Nanobody designs against a WYL domain-containing protein

The site on this WYL domain-containing protein from Pseudomonadota is chemically mixed. Helices, strands and loops bring aliphatic and aromatic side chains together with histidines and charged groups, so a binder must cover the greasy surface without leaving polar atoms buried and unpaired.

Target sequence: MRLKAWVASESPSRLTHPDLDVLASVTRAIHQECPLGIEYHSISSGLSDREIVPFALIDNGLRWHVRAFDRKSQEFRDFVITCIKQPMVLKGMPVAPHEVSDQDIQWTRILELDLVPHPDQPHPEISEMDYGMERGMLKMKLRAAMAGYILRKWSVDCSPTHKLNGPEHRLWLRNHLVLYGVRSAVLAPGYESREPVEPEQDCD

Starting nanobody (VHH): QVQLQESGGGLVQPGGSLRLSCAASGTTFGSFLMGWYRQAPGKERELVASIVIFDIADYAESVEGRFTISRDNVKNTLYLQMNSLKPEDTAMYYCRDLPHKSWGQGTQVTVSS

Co-folded model of the target and the binder:
Amino acid sequence: MRLKAWVASESPSRLTHPDLDVLASVTRAIHQECPLGIEYHSISSGLSDREIVPFALIDNGLRWHVRAFDRKSQEFRDFVITCIKQPMVLKGMPVAPHEVSDQDIQWTRILELDLVPHPDQPHPEISEMDYGMERGMLKMKLRAAMAGYILRKWSVDCSPTHKLNGPEHRLWLRNHLVLYGVRSAVLAPGYESREPVEPEQDCD
Amino acid sequence: QVQLQESGGGLVQPGGSLRLSCAASGTTFGSFLMGWYRQAPGKERELVASIVIFDIADYAESVEGRFTISRDNVKNTLYLQMNSLKPEDTAMYYCRDLPHKSWGQGTQVTVSS
């Protein structure tokens, strides 16, 4: 028996489930490879109208996001789905070559993370079993855009000297230099970024 | 890259049923949005059904109530259950993984008496 869906479980209440009409419009825009007009509701900056070119969904461990090119900021970014209102699929409106996912280096770059049992934790064999490691390591491939979310969700110590002390840090990222140039790495526990901390999405 | 292989097509009488399968292999991380498309002779390829997070499904108006999209994440397989088939459902059916920009080779469905 596998542990997915077949094991009874209970989780805490969520703030808001995605509106099905919003999710349907986002998925239709991705399928049709066209822009999506939205109202975006931000706690810090308020309501704005945007045209976005969506191409992916990302789970940051708390809420689902749409990864899209934002025509307002001219950047690829993540939008919290529950903060999207009044979606309009702009069928037939052209998408420029710079607005497609192939141009999003954070999306196209695949990282290989070398995750090992945290050196300062006792009983590394338990973490090896729990995470299904081979020869003391779990090699994980994922997109750079998602790396910070996963490293935070798993409480991975990403410091060069495995200096985080909490018992939740059962893993250490042995090859922390792989995060160089990864924008989401600002979320990685213990990782020292030379980039300014990007604001989180305003809607929460 | 993700490799997609469709199966389950064939010849069926009007009112009949078929179940299409799409086996996914390769790097399938992030395959949260998938869909079935079809292309009839002389027509453009069209979206028939899509499945997204929480297994929420969306359908083309022409198939709603007759087709059901589903998936088995254990087998990495996407399904399309097609009931009450009509001659206008005759087409080549394609599986698509949208985040990975991958298409299958297609499976032919022919509905005729």

All structures and binding outcomes here were predicted by computation, and none came from an assay. Numbering is sequential along each chain and follows no antibody scheme. Each design was made from, and compared with, the best so far, called the reference. Replacements were always in the binder.

Design 1. Tyrosine went in place of Leu98, a CDR3 residue that packed against Ile30 and His31 on a target helix. Computed binding fell steeply. No reliable bound arrangement emerged, perhaps because the long, rigid ring found no room against the helix.

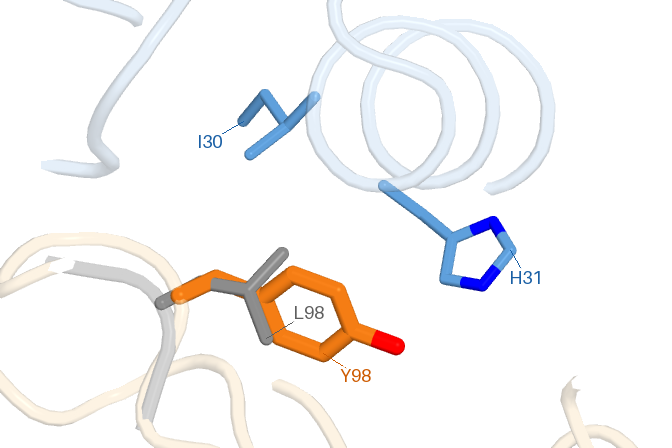
Tyrosine in place of Leu98 beside target Ile30 and His31, with the old side chain gray, the new one orange and target residues blue. Here and below, any dashes link polar atoms that lie close in one sampled model; the text counts only contacts that most of the models share.

Design 2. Glycine was put in place of CDR3 Pro99, which only grazed the target's Phe55, Trp107 and Arg143. The result was a large predicted loss, and the complex could not be modelled with confidence. Glycine may have left the loop too flexible, besides removing its small nonpolar surface here.

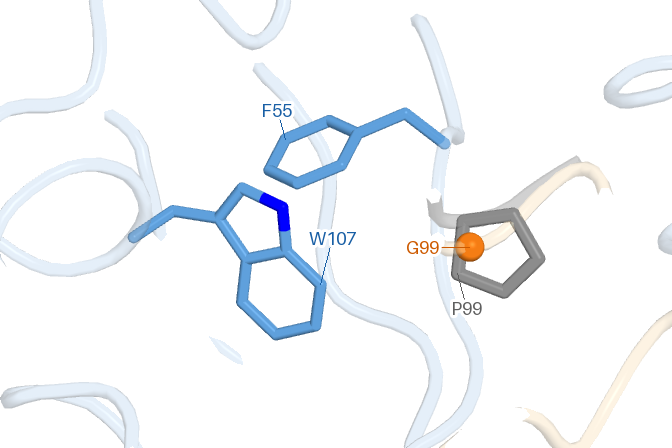
Glycine in place of Pro99, with target Phe55 and Trp107.

Design 3. This design had tryptophan in place of Phe32, whose CDR1 ring lay on the target's strand residues Ala56 and Leu57. Computed binding went down. The indole kept target Leu57 and reached Trp64 but left Ala56, while binder Ile56 lost target Leu23. The wider ring probably disturbed the fit nearby.

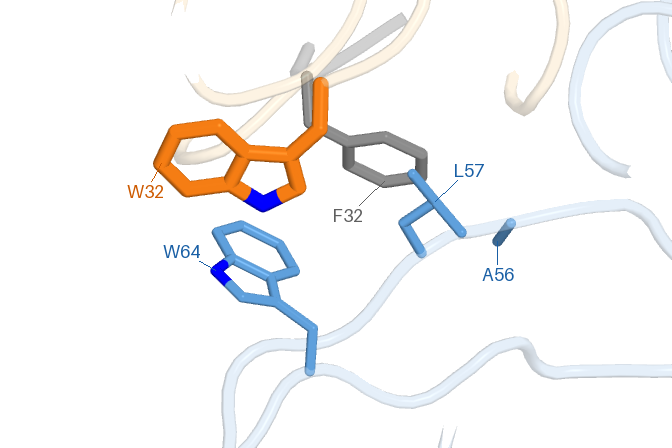
Tryptophan in place of Phe32, with target Ala56, Leu57 and Trp64.

Design 4. Methionine was tried in place of Leu98, the CDR3 contact with target Ile30 and His31. A large predicted loss followed, with no dependable placement of the binder. Methionine resembles leucine in volume but is longer, so its reach may have been the difficulty.

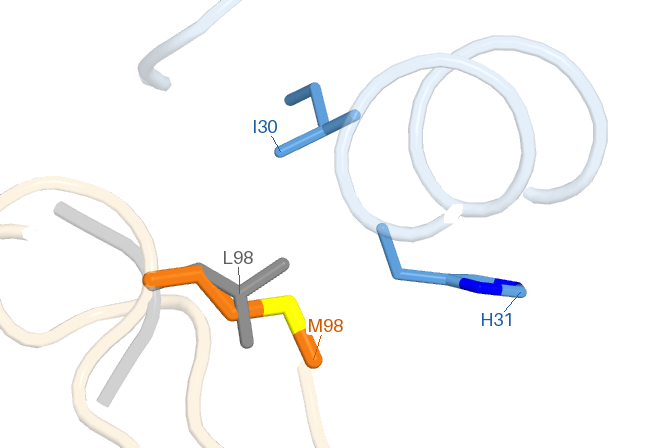
Methionine in place of Leu98, with target Ile30 and His31.

Design 5. Valine went in place of Phe32, removing the ring that rested on target Ala56 and Leu57. Computed binding dropped sharply, and the binder's position became uncertain. A short, branched side chain presumably could not cover the strand as a flat ring did.

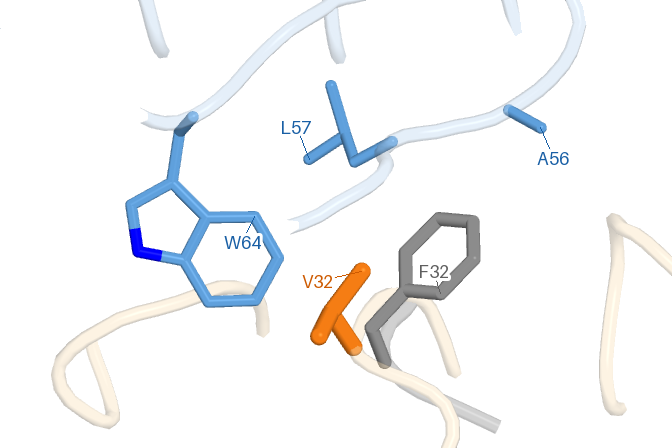
Valine in place of Phe32, with target Ala56, Leu57 and Trp64.

Design 6. Leucine was put in place of Gly35, at the end of CDR1, which had scarcely met target His31. This gave a predicted loss. Leucine packed on that histidine, but binder Ser50 lost its contact there, Leu33 left target Ile30, and Arg96 lost its salt bridge to target Glu33. The added bulk seemed to push its neighbours off the helix.

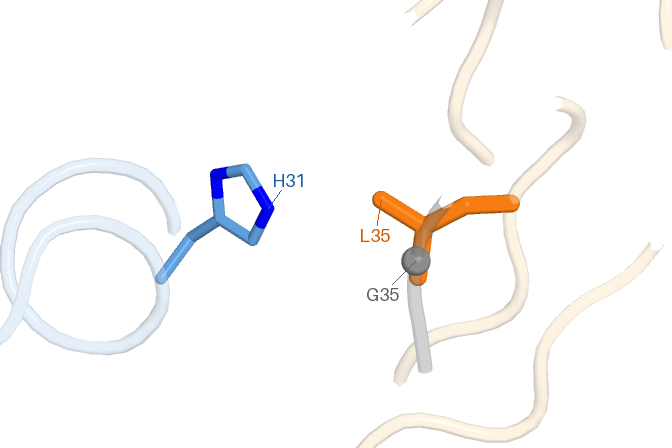
Leucine in place of Gly35, with target His31.

Design 7. Alanine went in place of Leu98, shortening the side chain that lay on target Ile30 and His31. Computed binding went up, and this design became the reference. Alanine only brushed those residues, while binder Phe29 gained packing on target Ile150. Trimming a crowded position may have let the loops settle more favorably.

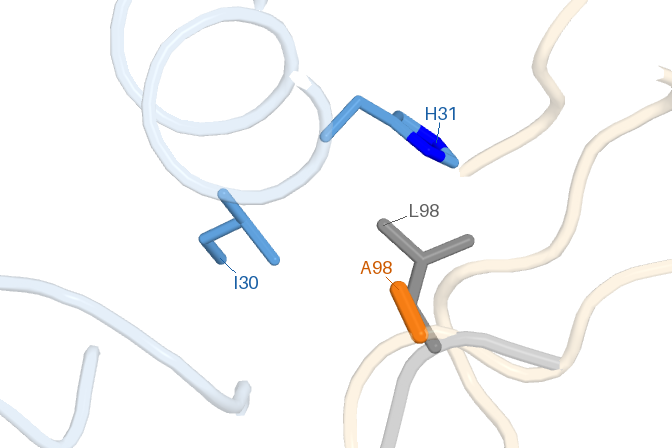
Alanine in place of Leu98, with target Ile30 and His31.

Design 8. Three replacements came together: asparagine in place of Gly26, leucine in place of Ile56 and serine in place of Pro99. Gly26 in CDR1 had no lasting contact, Ile56 in CDR2 packed on target Leu20, and Pro99 now rested on target Ala56 and Trp107. The predicted loss was large. Asn26 stayed unengaged, Leu56 packed on target Leu23 instead, and Ser99 made only glancing contacts. Binder Phe32 also lost target Leu57, and Lys101 lost its salt bridge to target Asp102. Weaker nonpolar packing was a plausible cause, but no single replacement could be blamed.

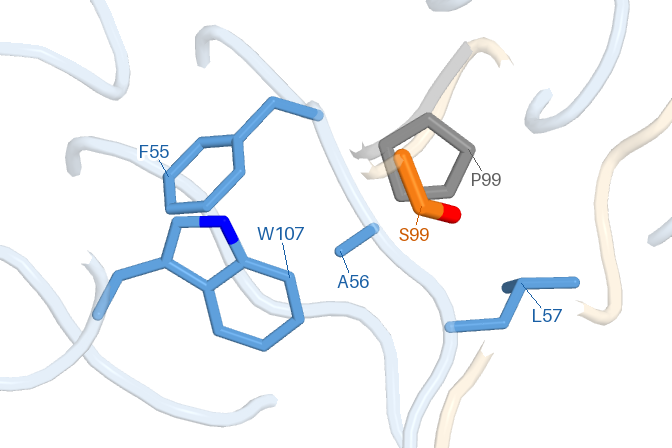
Serine in place of Pro99, with target Phe55, Ala56, Leu57 and Trp107.

Design 9. Asparagine was put in place of CDR2 Asp58, which formed a salt bridge with target Arg28. Computed binding went far down, leaving no trustworthy model of the complex. Since the amide keeps nearly the same shape, the missing negative charge was the likely reason.

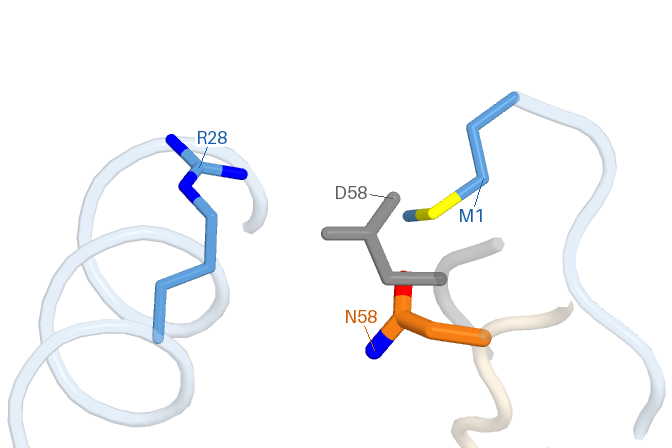
Asparagine in place of Asp58, with target Met1 and Arg28.

Design 10. This design carried isoleucine in place of Leu33, glutamine in place of Tyr59 and serine in place of Lys101. Leu33 in CDR1 packed on target Thr27, Ile30 and His31, and Tyr59 in CDR2 had no persistent partner. Lys101 in CDR3 hydrogen-bonded to target Ser101 and paired with Asp102. Together they brought a large predicted loss. Ile33 kept the helix contacts and added target Leu57, but neither of the other new residues engaged the target. Binder Phe32 gained target Asp59, and Phe29 lost target Ile150. Losing the lysine's polar contacts may have contributed, though this was not isolated.

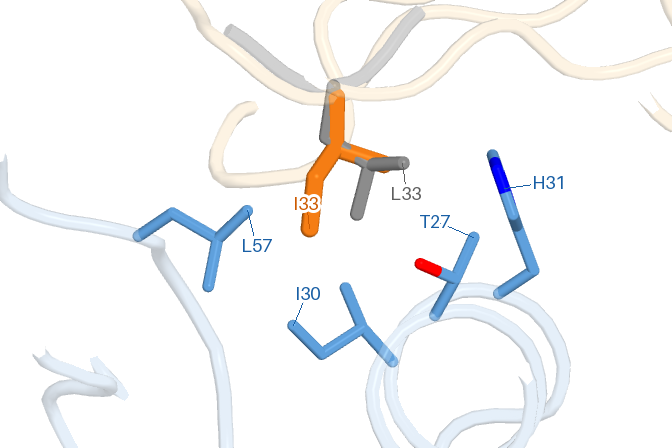
Isoleucine in place of Leu33, with target Thr27, Ile30, His31 and Leu57.

Design 11. Tyrosine went in place of CDR2 Phe54, which packed on target Pro18 and Trp64. Computed binding was essentially unchanged, and the reference stayed. Tyrosine still packed on Trp64 and added a hydrogen bond to it, but left Pro18. The new bond may simply have offset the lost packing.

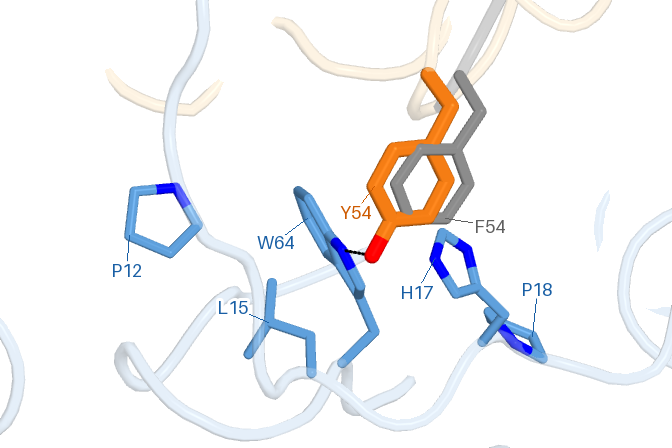
Tyrosine in place of Phe54, with target Pro12, Leu15, His17, Pro18 and Trp64.

Design 12. Alanine was tried in place of Leu33, which spanned target Thr27, Ile30 and His31. The outcome was a predicted loss. Alanine packed only on Ile30, with a backbone hydrogen bond to His31. Binder Val52 picked up target Thr27, but Phe54 lost target Trp64. A methyl group was apparently too small to cover this face of the helix.

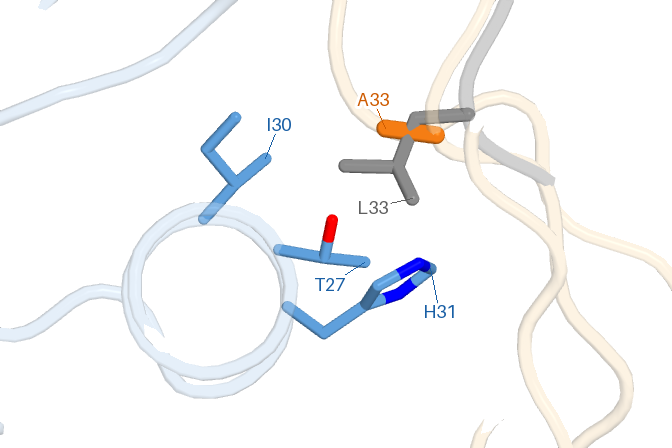
Alanine in place of Leu33, with target Thr27, Ile30 and His31.

Design 13. Glycine was put in place of CDR2 Ile53, which lay against target Leu23 and Trp64. Computed binding declined. Glycine held no contact, and the binder shifted: its Phe32 gained target Ile58 and Asp59, and its Leu33 gained target Leu57. Meanwhile binder Phe54 lost target Pro18 and Trp64, and Phe29 lost target Ile150. The isoleucine had probably anchored CDR2 on this hydrophobic patch.

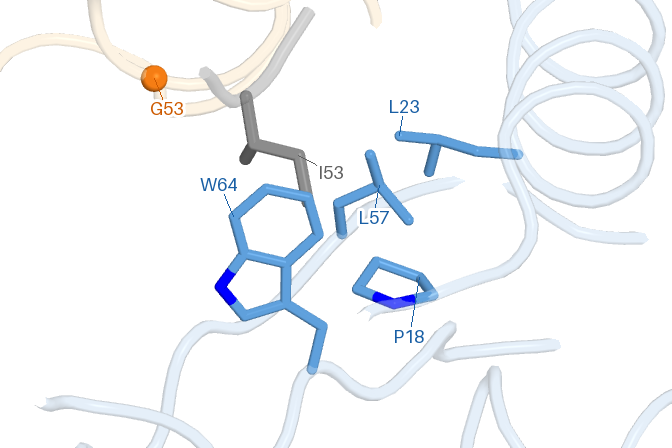
Glycine in place of Ile53, with target Pro18, Leu23, Leu57 and Trp64.

Design 14. The replacements were asparagine in place of Gly30, histidine in place of Phe32 and valine in place of Pro99. Gly30 in CDR1 grazed target Leu57, Phe32 packed on target Leu57 and Trp64, and Pro99 on target Ala56 and Trp107. A predicted gain made this the reference, with all three carried forward. The binder shifted, and its Asn30 packed on target Trp107 and hydrogen-bonded to Arg143. His32 kept the old ring's partners, while Val99 kept target Ala56. Binder Phe29 moved from target Ile150 to Ile110 and Lys141, Ala98 settled on target His31, and Lys101 lost target Asp102. The broader CDR1 contact may have outweighed that lost salt bridge, but the credit belonged to the set.

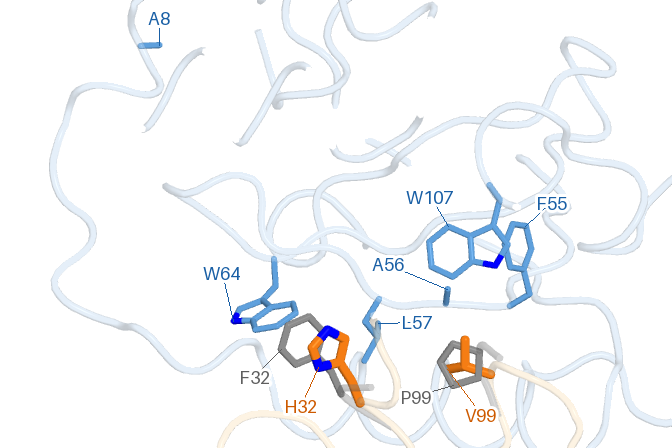
Histidine in place of Phe32 and valine in place of Pro99, with target Ala8, Phe55, Ala56, Leu57, Trp64 and Trp107.

Design 15. Valine went in place of Ala98, which now packed on target His31. Computed binding fell a long way. Valine added target Ile30, binder Leu33 gained target Ala56 and Leu57, and Phe54 reached target Arg14. However, binder Phe29 lost target Ile110 and Lys141, and Asn30 lost target Trp107. Even modest bulk here seemed to lever CDR1 out of position.

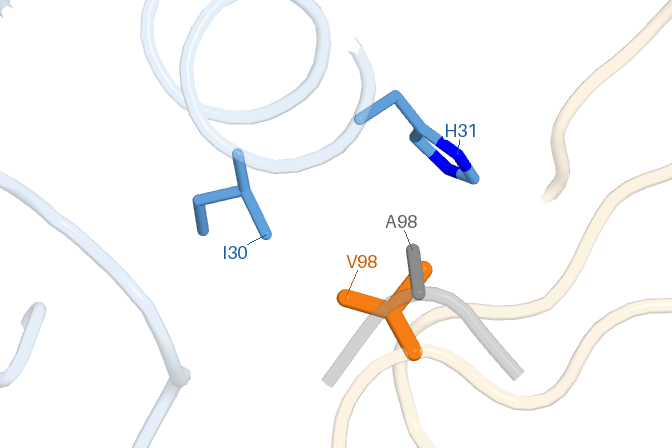
Valine in place of Ala98, with target Ile30 and His31.

Design 16. Glutamate was put in place of Asp58, which by then was hardly in contact with target Arg28. Computed binding rose, and the replacement was kept in a new reference. Glutamate restored the salt bridge, binder Ser50 gained a hydrogen bond to target His31, and Val52 packed on target Thr27. The extra methylene probably gave the charge the reach it needed after the shift.

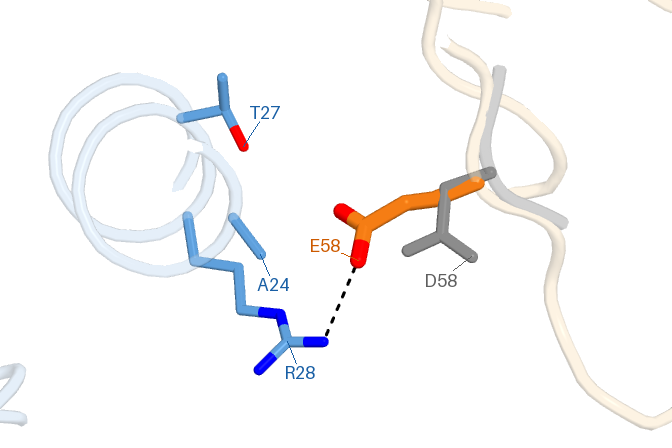
Glutamate in place of Asp58, with target Ala24, Thr27 and Arg28.

Design 17. This design had tyrosine in place of CDR2 Ser50, which packed on and hydrogen-bonded to target His31. There was a large predicted loss. Tyrosine hydrogen-bonded to target Thr27 and the Ala24 backbone and packed on Thr27 and His31, but the bond to the histidine disappeared. Binder Leu33 traded target His31 for Leu57, Val99 gained target Trp107, and Phe54 lost target His17. Despite its new bonds, the ring likely crowded a closely fitted region.

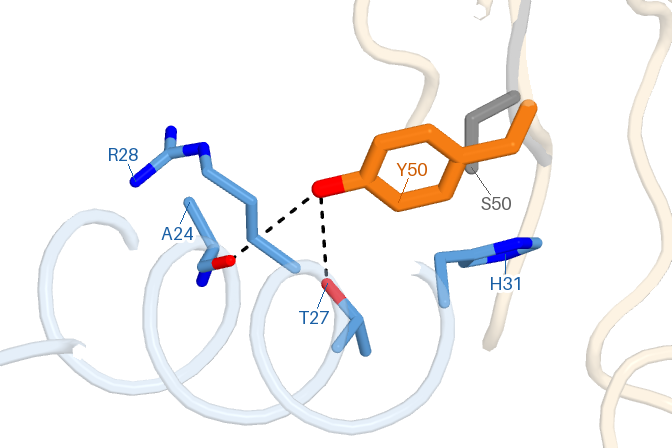
Tyrosine in place of Ser50, with target Ala24, Thr27, Arg28 and His31.

Design 18. Asparagine went in place of CDR3 His100, which hydrogen-bonded to target Arg143. Computed binding dropped heavily, and no convincing complex was obtained. The shorter amide may not have reproduced the imidazole's reach or geometry, although one hydrogen bond hardly explained so large a change.

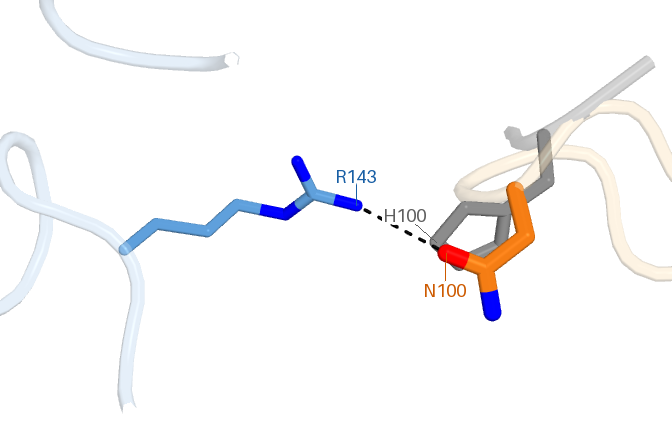
Asparagine in place of His100, with target Arg143.

Design 16 was the best overall, with a confidently modelled interface and a large predicted gain over the start. It carried Asn30, His32, Glu58, Ala98 and Val99.

Final nanobody: QVQLQESGGGLVQPGGSLRLSCAASGTTFNSHLMGWYRQAPGKERELVASIVIFDIAEYAESVEGRFTISRDNVKNTLYLQMNSLKPEDTAMYYCRDAVHKSWGQGTQVTVSS

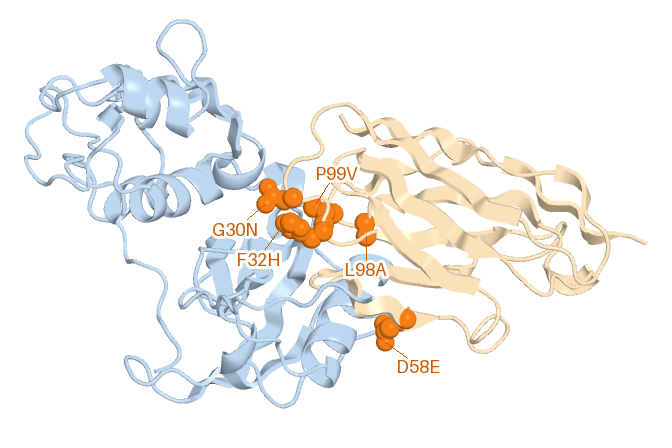
The final complex, with the target pale blue, the binder pale orange and side chains that differ from the start as orange spheres.

On the helix bearing target Thr27, Ile30 and His31, the predictions favored a close fit: leucine at binder position 33, small residues at 35, 50 and 98, and framework Tyr37 and Leu47 against the histidine. Opposite charges flanked this region, with an acid at binder position 58 reaching target Arg28, and binder Arg96 pairing with target Glu33.

The hydrophobic patch around target Pro18, Leu20, Leu23 and Trp64 was covered by aliphatic binder residues at 52, 53 and 56 and by an aromatic ring at 54, where phenylalanine and tyrosine fared alike. The predictions also favored a modest ring at binder position 32 over target Leu57, and a compact nonpolar residue at 99. Binder Phe29, Asn30 and His100 gathered around target Arg143, although the asparagine, like His32 and Val99, was tested only in combination.

The changes to avoid, by these predictions, were added bulk near target His31, a neutral amide at binder position 58 or 100, tryptophan or valine at 32, alanine at 33, and glycine at 53 or 99. A new contact often came at the expense of established ones elsewhere.